# Minibinder designs against an Ignavibacteria DNA starvation/stationary phase protection protein

The target was the DNA starvation/stationary phase protection protein from Ignavibacteria.

Target sequence: MSQANARIAALLTDILADQHVIYMKARNYHWNITGPHFFALHTKFEEIYTLFADQIDEVAERIRTFGEKVPGTMVELVNKSSLTEDPDVNGSESKMAGNLADDLSKLAAKMEKSAMEMQNEFQDEVTAGMLYGYAQGFEKDVWMLKSFLA

Starting binder sequence: MSELVAIAKEAARISQRYASAMTREDRQALYQLIGPELGFIRRLLEALEEARSSGDSERARELERQIEAARRTLRAKVQAFGEEVERRKRRQ

Folding the sequences together gives this model.
Amino acid sequence: MSQANARIAALLTDILADQHVIYMKARNYHWNITGPHFFALHTKFEEIYTLFADQIDEVAERIRTFGEKVPGTMVELVNKSSLTEDPDVNGSESKMAGNLADDLSKLAAKMEKSAMEMQNEFQDEVTAGMLYGYAQGFEKDVWMLKSFLA
Amino acid sequence: MSELVAIAKEAARISQRYASAMTREDRQALYQLIGPELGFIRRLLEALEEARSSGDSERARELERQIEAARRTLRAKVQAFGEEVERRKRRQ
């Protein structure tokens, strides 16, 4: 495997770890949300983790095309992630929506930065295009969650 | 290559218009469609930088025209792909 492929796979693995933390947070919030806006948030959190399940598979499969194995344990993924799980199952609607919006913003920024490196250093326009697409989609989700908090 | 990043983001913005209609297989096909076009544009941008550094103004202007044509082709391909995906979904 080329050194470029190893670096691209490492960047994607870092993203994959964050994706799992957000996936689990969205599921946690979907299960545990209470409050006057329950119906809307319950549905929105489900939409997010459903999207993440699909994108997780896409990223993992892309890592495999570079000849690298994918981390498969929850402990490894959580430890690799730069994001933090939320053990508070009694958080307010505002806390849950805000935490998820912040995480999506951080992941979008990481995806864009990684995509720029893939283009500029390794000319991997395909992988970069994937990440830009994800980040662009998160901008809408962040806007919606922040609009709820207004 | 900040120009290439901007061009890639433009393609992503266009594709997001169709995101709700795309399956996983559609997204994979889209990434493979975009990649080679960006690769071609990257090579043109590299040639443009060389022409500008050497003071070859006529070559630089020709490369600028080629880059703009390639950007239009990329946008058209992404648009056509998205419209085909929506046509297929509408029939279902």
């Amino acid at each position: 495997m080329s050194q470029a492929n190893a670096r691209i796979a490492a960047l994607l693995t870092d993203i994959l770890a964050d994706q799992h933390v957000i996936y689990m947070k969205a599921r946690n919030y979907h299960w545990n949300i209470t409050g006057p806006h329950f119906f809307a948030l319950h549905t929105k959190f489900e939409e997010i983790y459903t999207l993440f399940a699909d994108q997780i598979d896409e990223v993992a499969e892309r890592i495999r095309t570079f000849g690298e194995k994918v981390p498969g344990t929850m402990v490894e993924l959580v430890n690799k992630s730069s994001l933090t799980e939320d053990p508070d199952v009694n958080g307010s609607e505002s806390k849950m929506a805000g935490n998820l919006a912040d995480d999506l913003s951080k992941l979008a920024a990481k995806m864009e930065k990684s995509a720029m490196e893939m283009q500029n250093e390794f000319q991997d326009e395909v992988t970069a295009g994937m990440l830009y697409g994800y980040a662009q989609g998160f901008e809408k989700d962040v806007w919606m969650l922040k609009s709820f908090l207004a | 290559m900040s120009e290439l990043v901007a061009i890639a983001k433009e393609a992503a913005r266009i594709s997001q218009r169709y995101a709700s209609a795309m399956t996983r297989e559609d997204r994979q096909a889209l990434y493979q469609l975009i990649g080679p076009e960006l690769g071609f544009i990257r090579r043109l941008l590299e040639a443009l930088e060389e022409a500008r550094s050497s003071g070859d103004s006529e070559r630089a202007r020709e490369l600028e025209r080629q880059i703009e044509a390639a950007r239009r082709t990329l946008r058209a391909k992404v648009q056509a792909f998205g419209e085909e995906v929506e046509r297929r979904k509408r029939r279902q």

Every structure and every verdict on affinity here came from computation rather than measurement.

## Design 1: G35V

G35, in the binder's second helix, lay just within reach of target E125 and V126. Replacing it with valine was expected to reduce affinity sharply, so the starting sequence remained the working design. No reliable complex emerged. Glycine has no side chain, and a branched one probably did not fit where the two proteins approached each other.

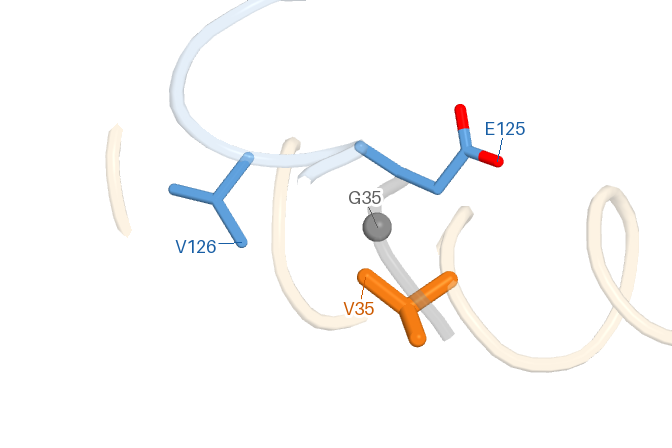
Binder edit G35V beside target E125 and V126, with the old residue in gray, the new one in orange and target residues in blue. Throughout, dashed lines are the polar contacts of just the one model drawn; the discussion ignores those that don't recur across predictions.

## Design 2: L4E and R27Y

L4 in binder helix 1 grazed target Q119 and E125, while R27 in helix 2 formed salt bridges with target D54 and E58. A large reduction in affinity was expected from the pair, and neither edit was kept. The binder's position became uncertain. Tyrosine could not replace arginine's positive charge, and the new glutamate may have been repelled by target E125; either edit could have been responsible.

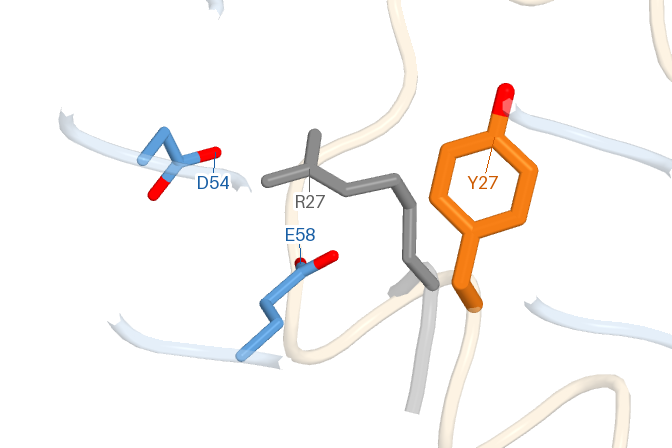
R27Y near target D54 and E58, with the variant overlaid on the earlier pose.

## Design 3: R42M

Further along binder helix 2, R42 rested against target Q123 and made a salt bridge with E125. Methionine here was expected to reduce affinity greatly and was discarded. The model gave no dependable arrangement of the two proteins. Methionine is long and flexible like arginine but neutral, which suggested that the charge mattered.

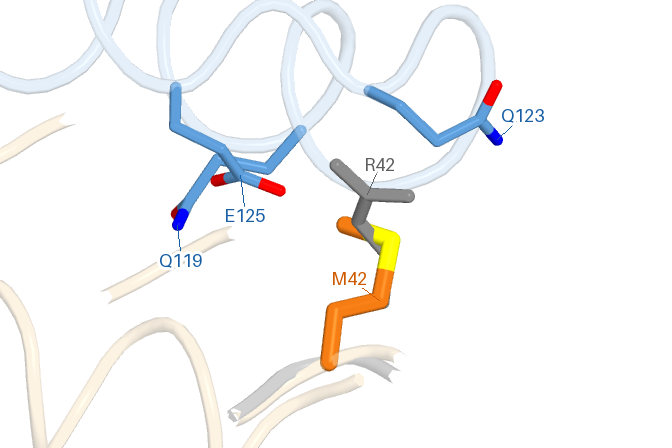
R42M superimposed on the earlier pose, with target Q119, Q123 and E125.

## Design 4: K9R and Y31W

K9 in binder helix 1 formed a salt bridge with target E112 and leaned on Y132. Y31 in binder helix 2 lay against target M130. Together, the edits were expected to reduce affinity, and the working design stood.

Binder R9 kept both partners and added a salt bridge to target E139, while W31 touched target G129 as well as M130. Elsewhere, binder R24 lost its close packing with target D57. These mostly richer contacts did not explain the decline or show which edit caused it.

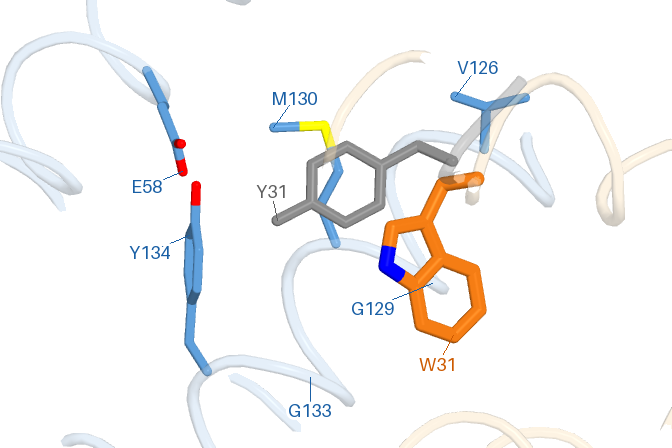
Y31W among target E58, V126, G129, M130, G133 and Y134.

## Design 5: V5P and F40K

V5, near the beginning of binder helix 1, sat against target M116 and Y132; F40 in helix 2 had no lasting contact with the target. This combination was expected to enhance affinity, and it became the working design.

Binder P5 kept valine's partners, and K40 stayed out of the interface. Binder K9 gained contact with target Q136 and a salt bridge to E139, and binder R13 hydrogen-bonded to Q136. In exchange, binder A12 left target Y132, and Q16 lost its hold on target G133 and Q136. Proline is often tolerated in a helix's first turn and may have adjusted how this helix sat, although its effect was not separated from that of F40K.

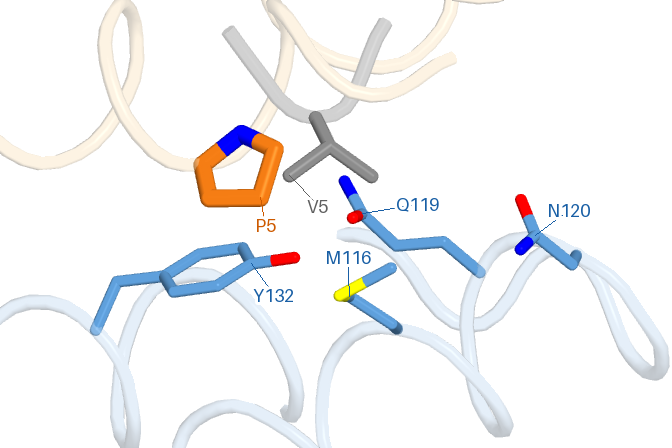
V5P with target M116, Q119, N120 and Y132.

## Design 6: G35H and L38R

Both positions in binder helix 2 made only glancing contacts, G35 with target E125 and V126, and L38 with target Q119, E125 and G129. The edits were expected to reduce affinity severely and were dropped. The binder could not be placed with confidence, even though arginine might have paired with target E125. Crowding at position 35 would fit the G35V result, but L38R may also have contributed.

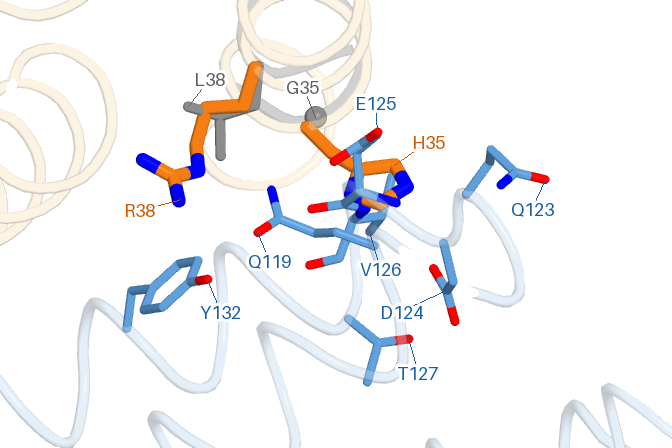
L38R and G35H overlaid on the earlier pose, near target residues including Q119, E125 and V126.

## Design 7: M1Y and Q32L

M1, in the binder's opening loop, had no persistent target partner, and Q32 in helix 2 touched target V126. Reduced affinity was expected, so the working design was retained. Binder Y1 found no steady contact, and L32 still met target V126. The contacts left the loss unexplained, since leucine would ordinarily suit a valine neighbor.

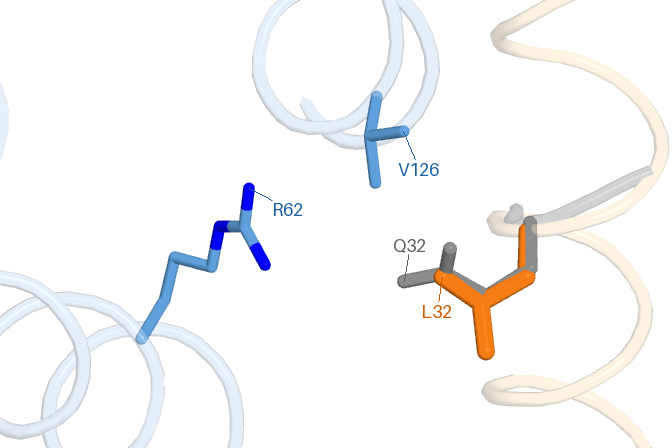
Q32L beside target R62 and V126.

## Design 8: K9R and L38I

Binder K9 now formed salt bridges with target E112 and E139 and lay along Q136, while binder L38 skimmed target Q119, E125 and G129. These two edits were expected to reduce affinity by a wide margin, and neither was adopted. No convincing binding mode was found. Because K9R had allowed a defined complex in design 4, suspicion fell on isoleucine, which branches next to the backbone and suits helices less well than leucine. The two designs differed elsewhere, however, so this remained an inference.

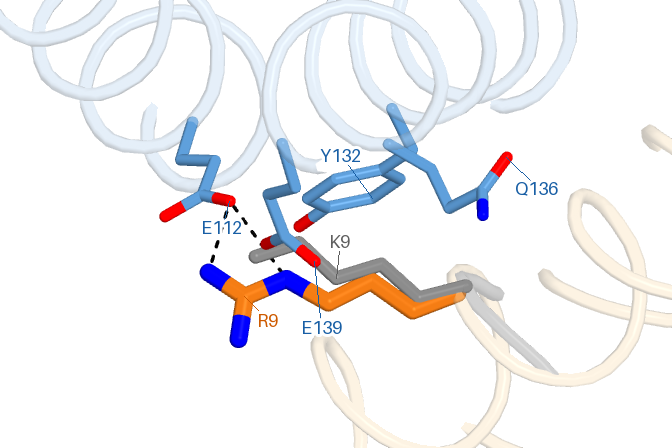
K9R with target E112, Y132, Q136 and E139.

## Design 9: K9H and A12T

In binder helix 1, K9 paired with target E112 and E139, and both it and A12 touched target Q136. The prediction was a steep reduction in affinity, which left the working design in place. The complex was too uncertain for contacts to be read. Histidine, shorter and mostly neutral, probably could not sustain lysine's salt bridges, and threonine may have crowded a spot suited to alanine.

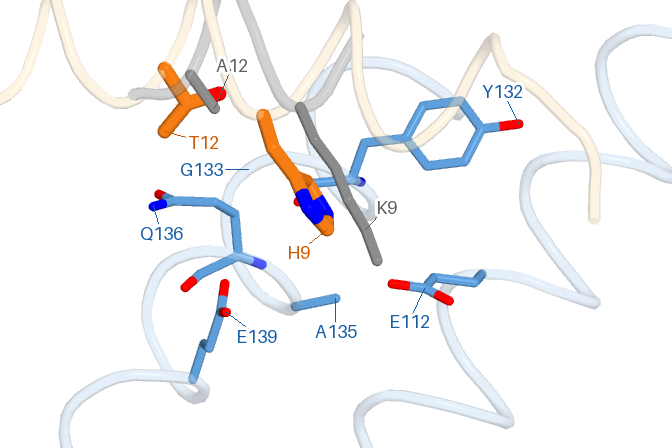
K9H and A12T near target residues including E112, Y132, Q136 and E139.

## Design 10: P5T

Binder P5 nestled against target M116 and Y132. Changing it alone to threonine was expected to reduce affinity, so proline stayed.

T5 kept both contacts and added hydrogen bonds to target Q119 and Y132. The shifts of design 5 also reversed: binder A12 and Q16 recovered their contacts, while K9 and R13 lost those they had gained. Proline's rigid, nonpolar ring may have been worth more than hydrogen bonds that had to compete with water.

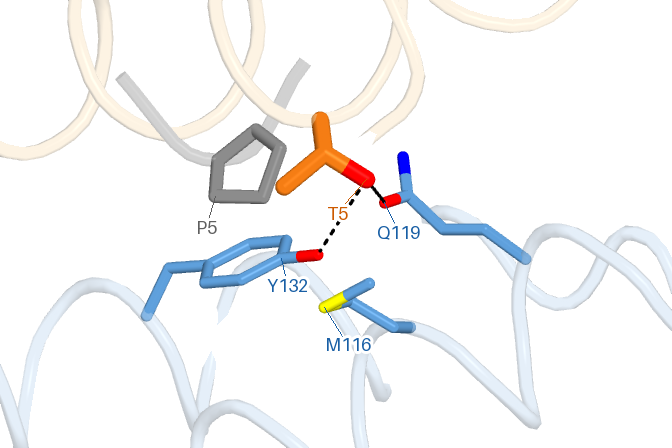
P5T beside target M116, Q119 and Y132.

## Design 11: Y31W and P36K

In binder helix 2, Y31 now hydrogen-bonded to target E58 and pressed against M130, whereas P36 had no regular target contact. The pair was expected to enhance affinity greatly, and both edits entered the working design.

Binder W31 gave up the hydrogen bond but covered target M130 and Y134; K36 stayed off the interface. Binder A12 regained target Y132, and Q16 again touched target Q136 and hydrogen-bonded to the G133 backbone. Binder L4, P5 and K9 lost packing with target Q119, Y132 and Q136, respectively.

The larger ring may have fitted this hydrophobic patch better, and removing a mid-helix proline may have steadied helix 2. Tryptophan could not take sole credit, particularly since it had accompanied a loss in design 4.

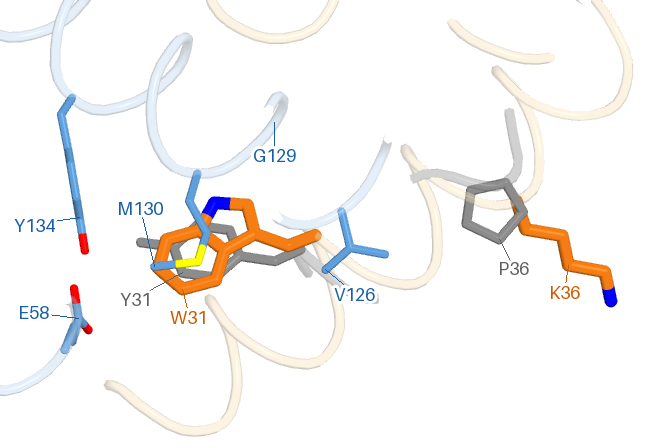
Y31W and P36K with target E58, V126, G129, M130 and Y134.

## Design 12: K9S and L38F

Binder K9 held a salt bridge to target E112 and touched Y132, and binder L38 rested on target E125. A major reduction in affinity was expected, and the edits were set aside. The prediction did not settle on a trustworthy complex. Serine lacked lysine's reach and charge, while phenylalanine may have been too bulky beside target E125; their effects could not be separated.

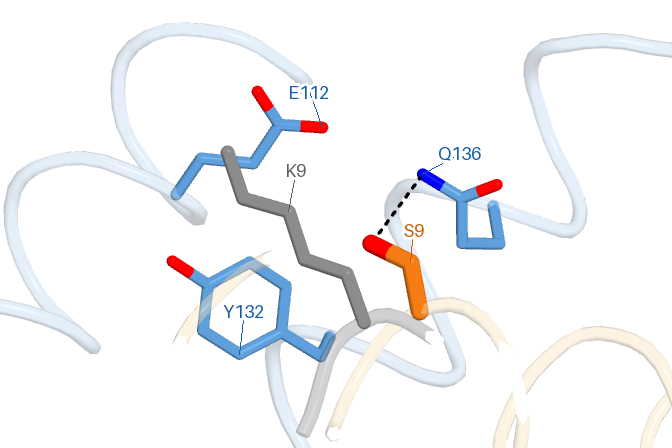
K9S near target E112, Y132 and Q136.

## Design 13: R24N and L38Q

R24, early in binder helix 2, formed salt bridges with target D54 and D57 and lay against E58. Binder L38 still touched target E125. These edits were expected to reduce affinity heavily and were not carried forward. No binding orientation was well supported. Asparagine removed a positive charge facing an acidic cluster, and glutamine made a nonpolar contact residue polar, so both were plausible causes.

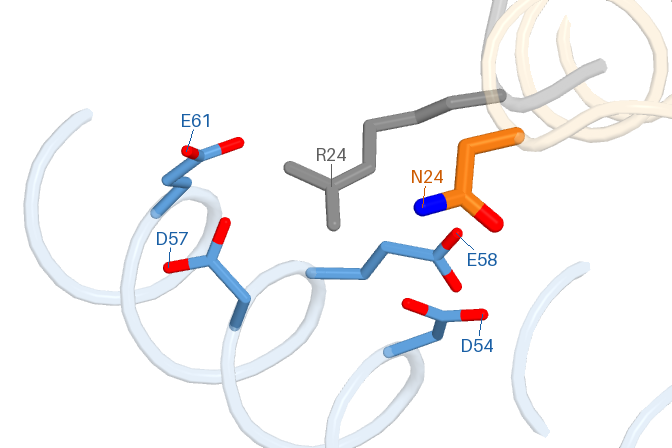
R24N facing target D54, D57, E58 and E61.

## Design 14: A6L and A70G

Neither A6 in binder helix 1 nor A70 in helix 3 consistently touched the target. Affinity was expected to stay essentially unchanged, and the working design kept both alanines. The new residues made no steady contacts either, which probably explained the tolerance.

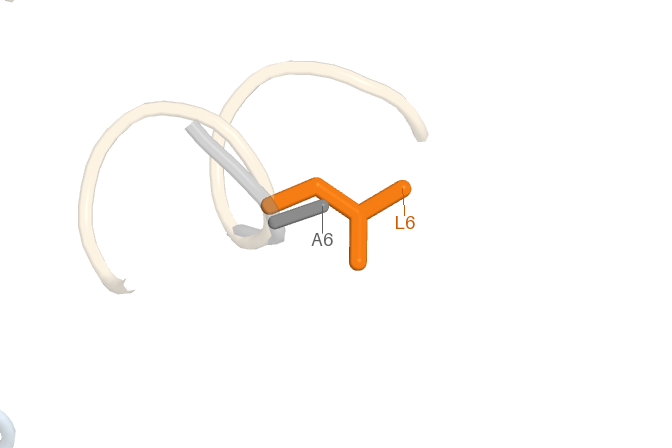
A6L on the binder, with no target residue near enough to draw.

## Design 15: I34Q

I34 in binder helix 2 had no stable contact with the target. Glutamine was expected to enhance affinity, and this single edit joined the working design. Q34 only brushed target G129, too little to account clearly for the gain. A polar side chain that favors helices may simply have suited the edge of the interface better.

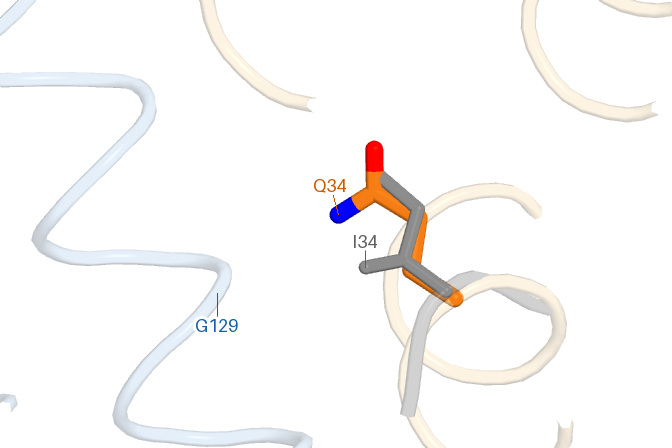
I34Q near target G129.

## Design 16: P5S and W31F

Binder P5 touched target M116, while binder W31 lay across target E58, M130 and Y134. Replacing both was expected to reduce affinity, and the edits were rejected.

Binder S5 traded the M116 contact for a hydrogen bond to target Y132, and F31 kept only target M130. New packing of binder L4 with target Q119, and of R27 with target E58, apparently did not compensate. Less nonpolar contact at either edited position was a likely reason.

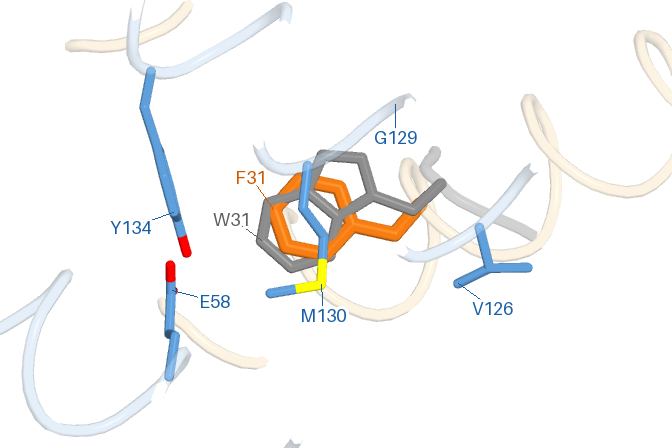
W31F among target E58, V126, G129, M130 and Y134.

## The final design: V5P, Y31W, I34Q, P36K and F40K

Design 15 was the best overall, and its accumulated edits were expected to enhance affinity greatly over the start. Its interface was predicted with confidence.

Final binder sequence: MSELPAIAKEAARISQRYASAMTREDRQALWQLQGKELGKIRRLLEALEEARSSGDSERARELERQIEAARRTLRAKVQAFGEEVERRKRRQ

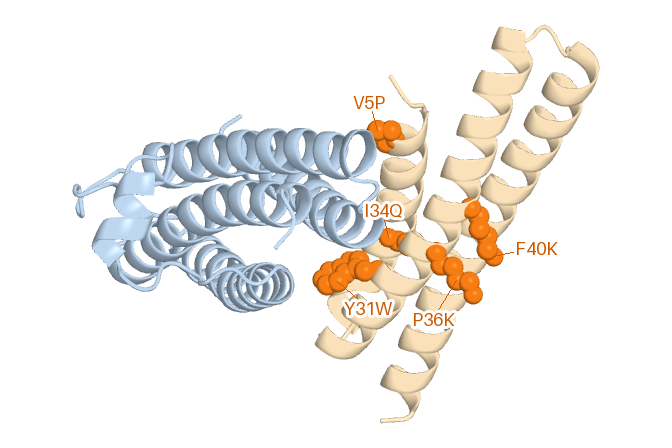
The whole final complex, with the target in pale blue, the binder in pale orange and side chains changed from the start as orange spheres.

## What the predictions favored

The predictions favored long, positive binder side chains opposite the target's acidic residues: R24 and R27 at the D54, D57 and E58 cluster, R42 at E125, and K9 at E112. Every design that removed one of these charges had much lower predicted affinity, though only R42 was tested alone.

Between those charges, the preferred binder placed proline at position 5 against target M116, small A8 and A12 against target Y132, and a broad aromatic ring at 31 over target M130 and Y134. Binder Q16 supplied a hydrogen bond to the target's G133 backbone. Glutamine was favored over isoleucine at 34, while the lysines at 36 and 40 arrived only in paired edits.

The predictions argued against adding bulk at binder G35 and against replacing L38, although L38 was never edited alone. Both looked minor from their light contacts, yet every design that altered either lost its well-defined complex. Nor did the predictions favor trading binder P5 for a small polar residue, even one that added hydrogen bonds.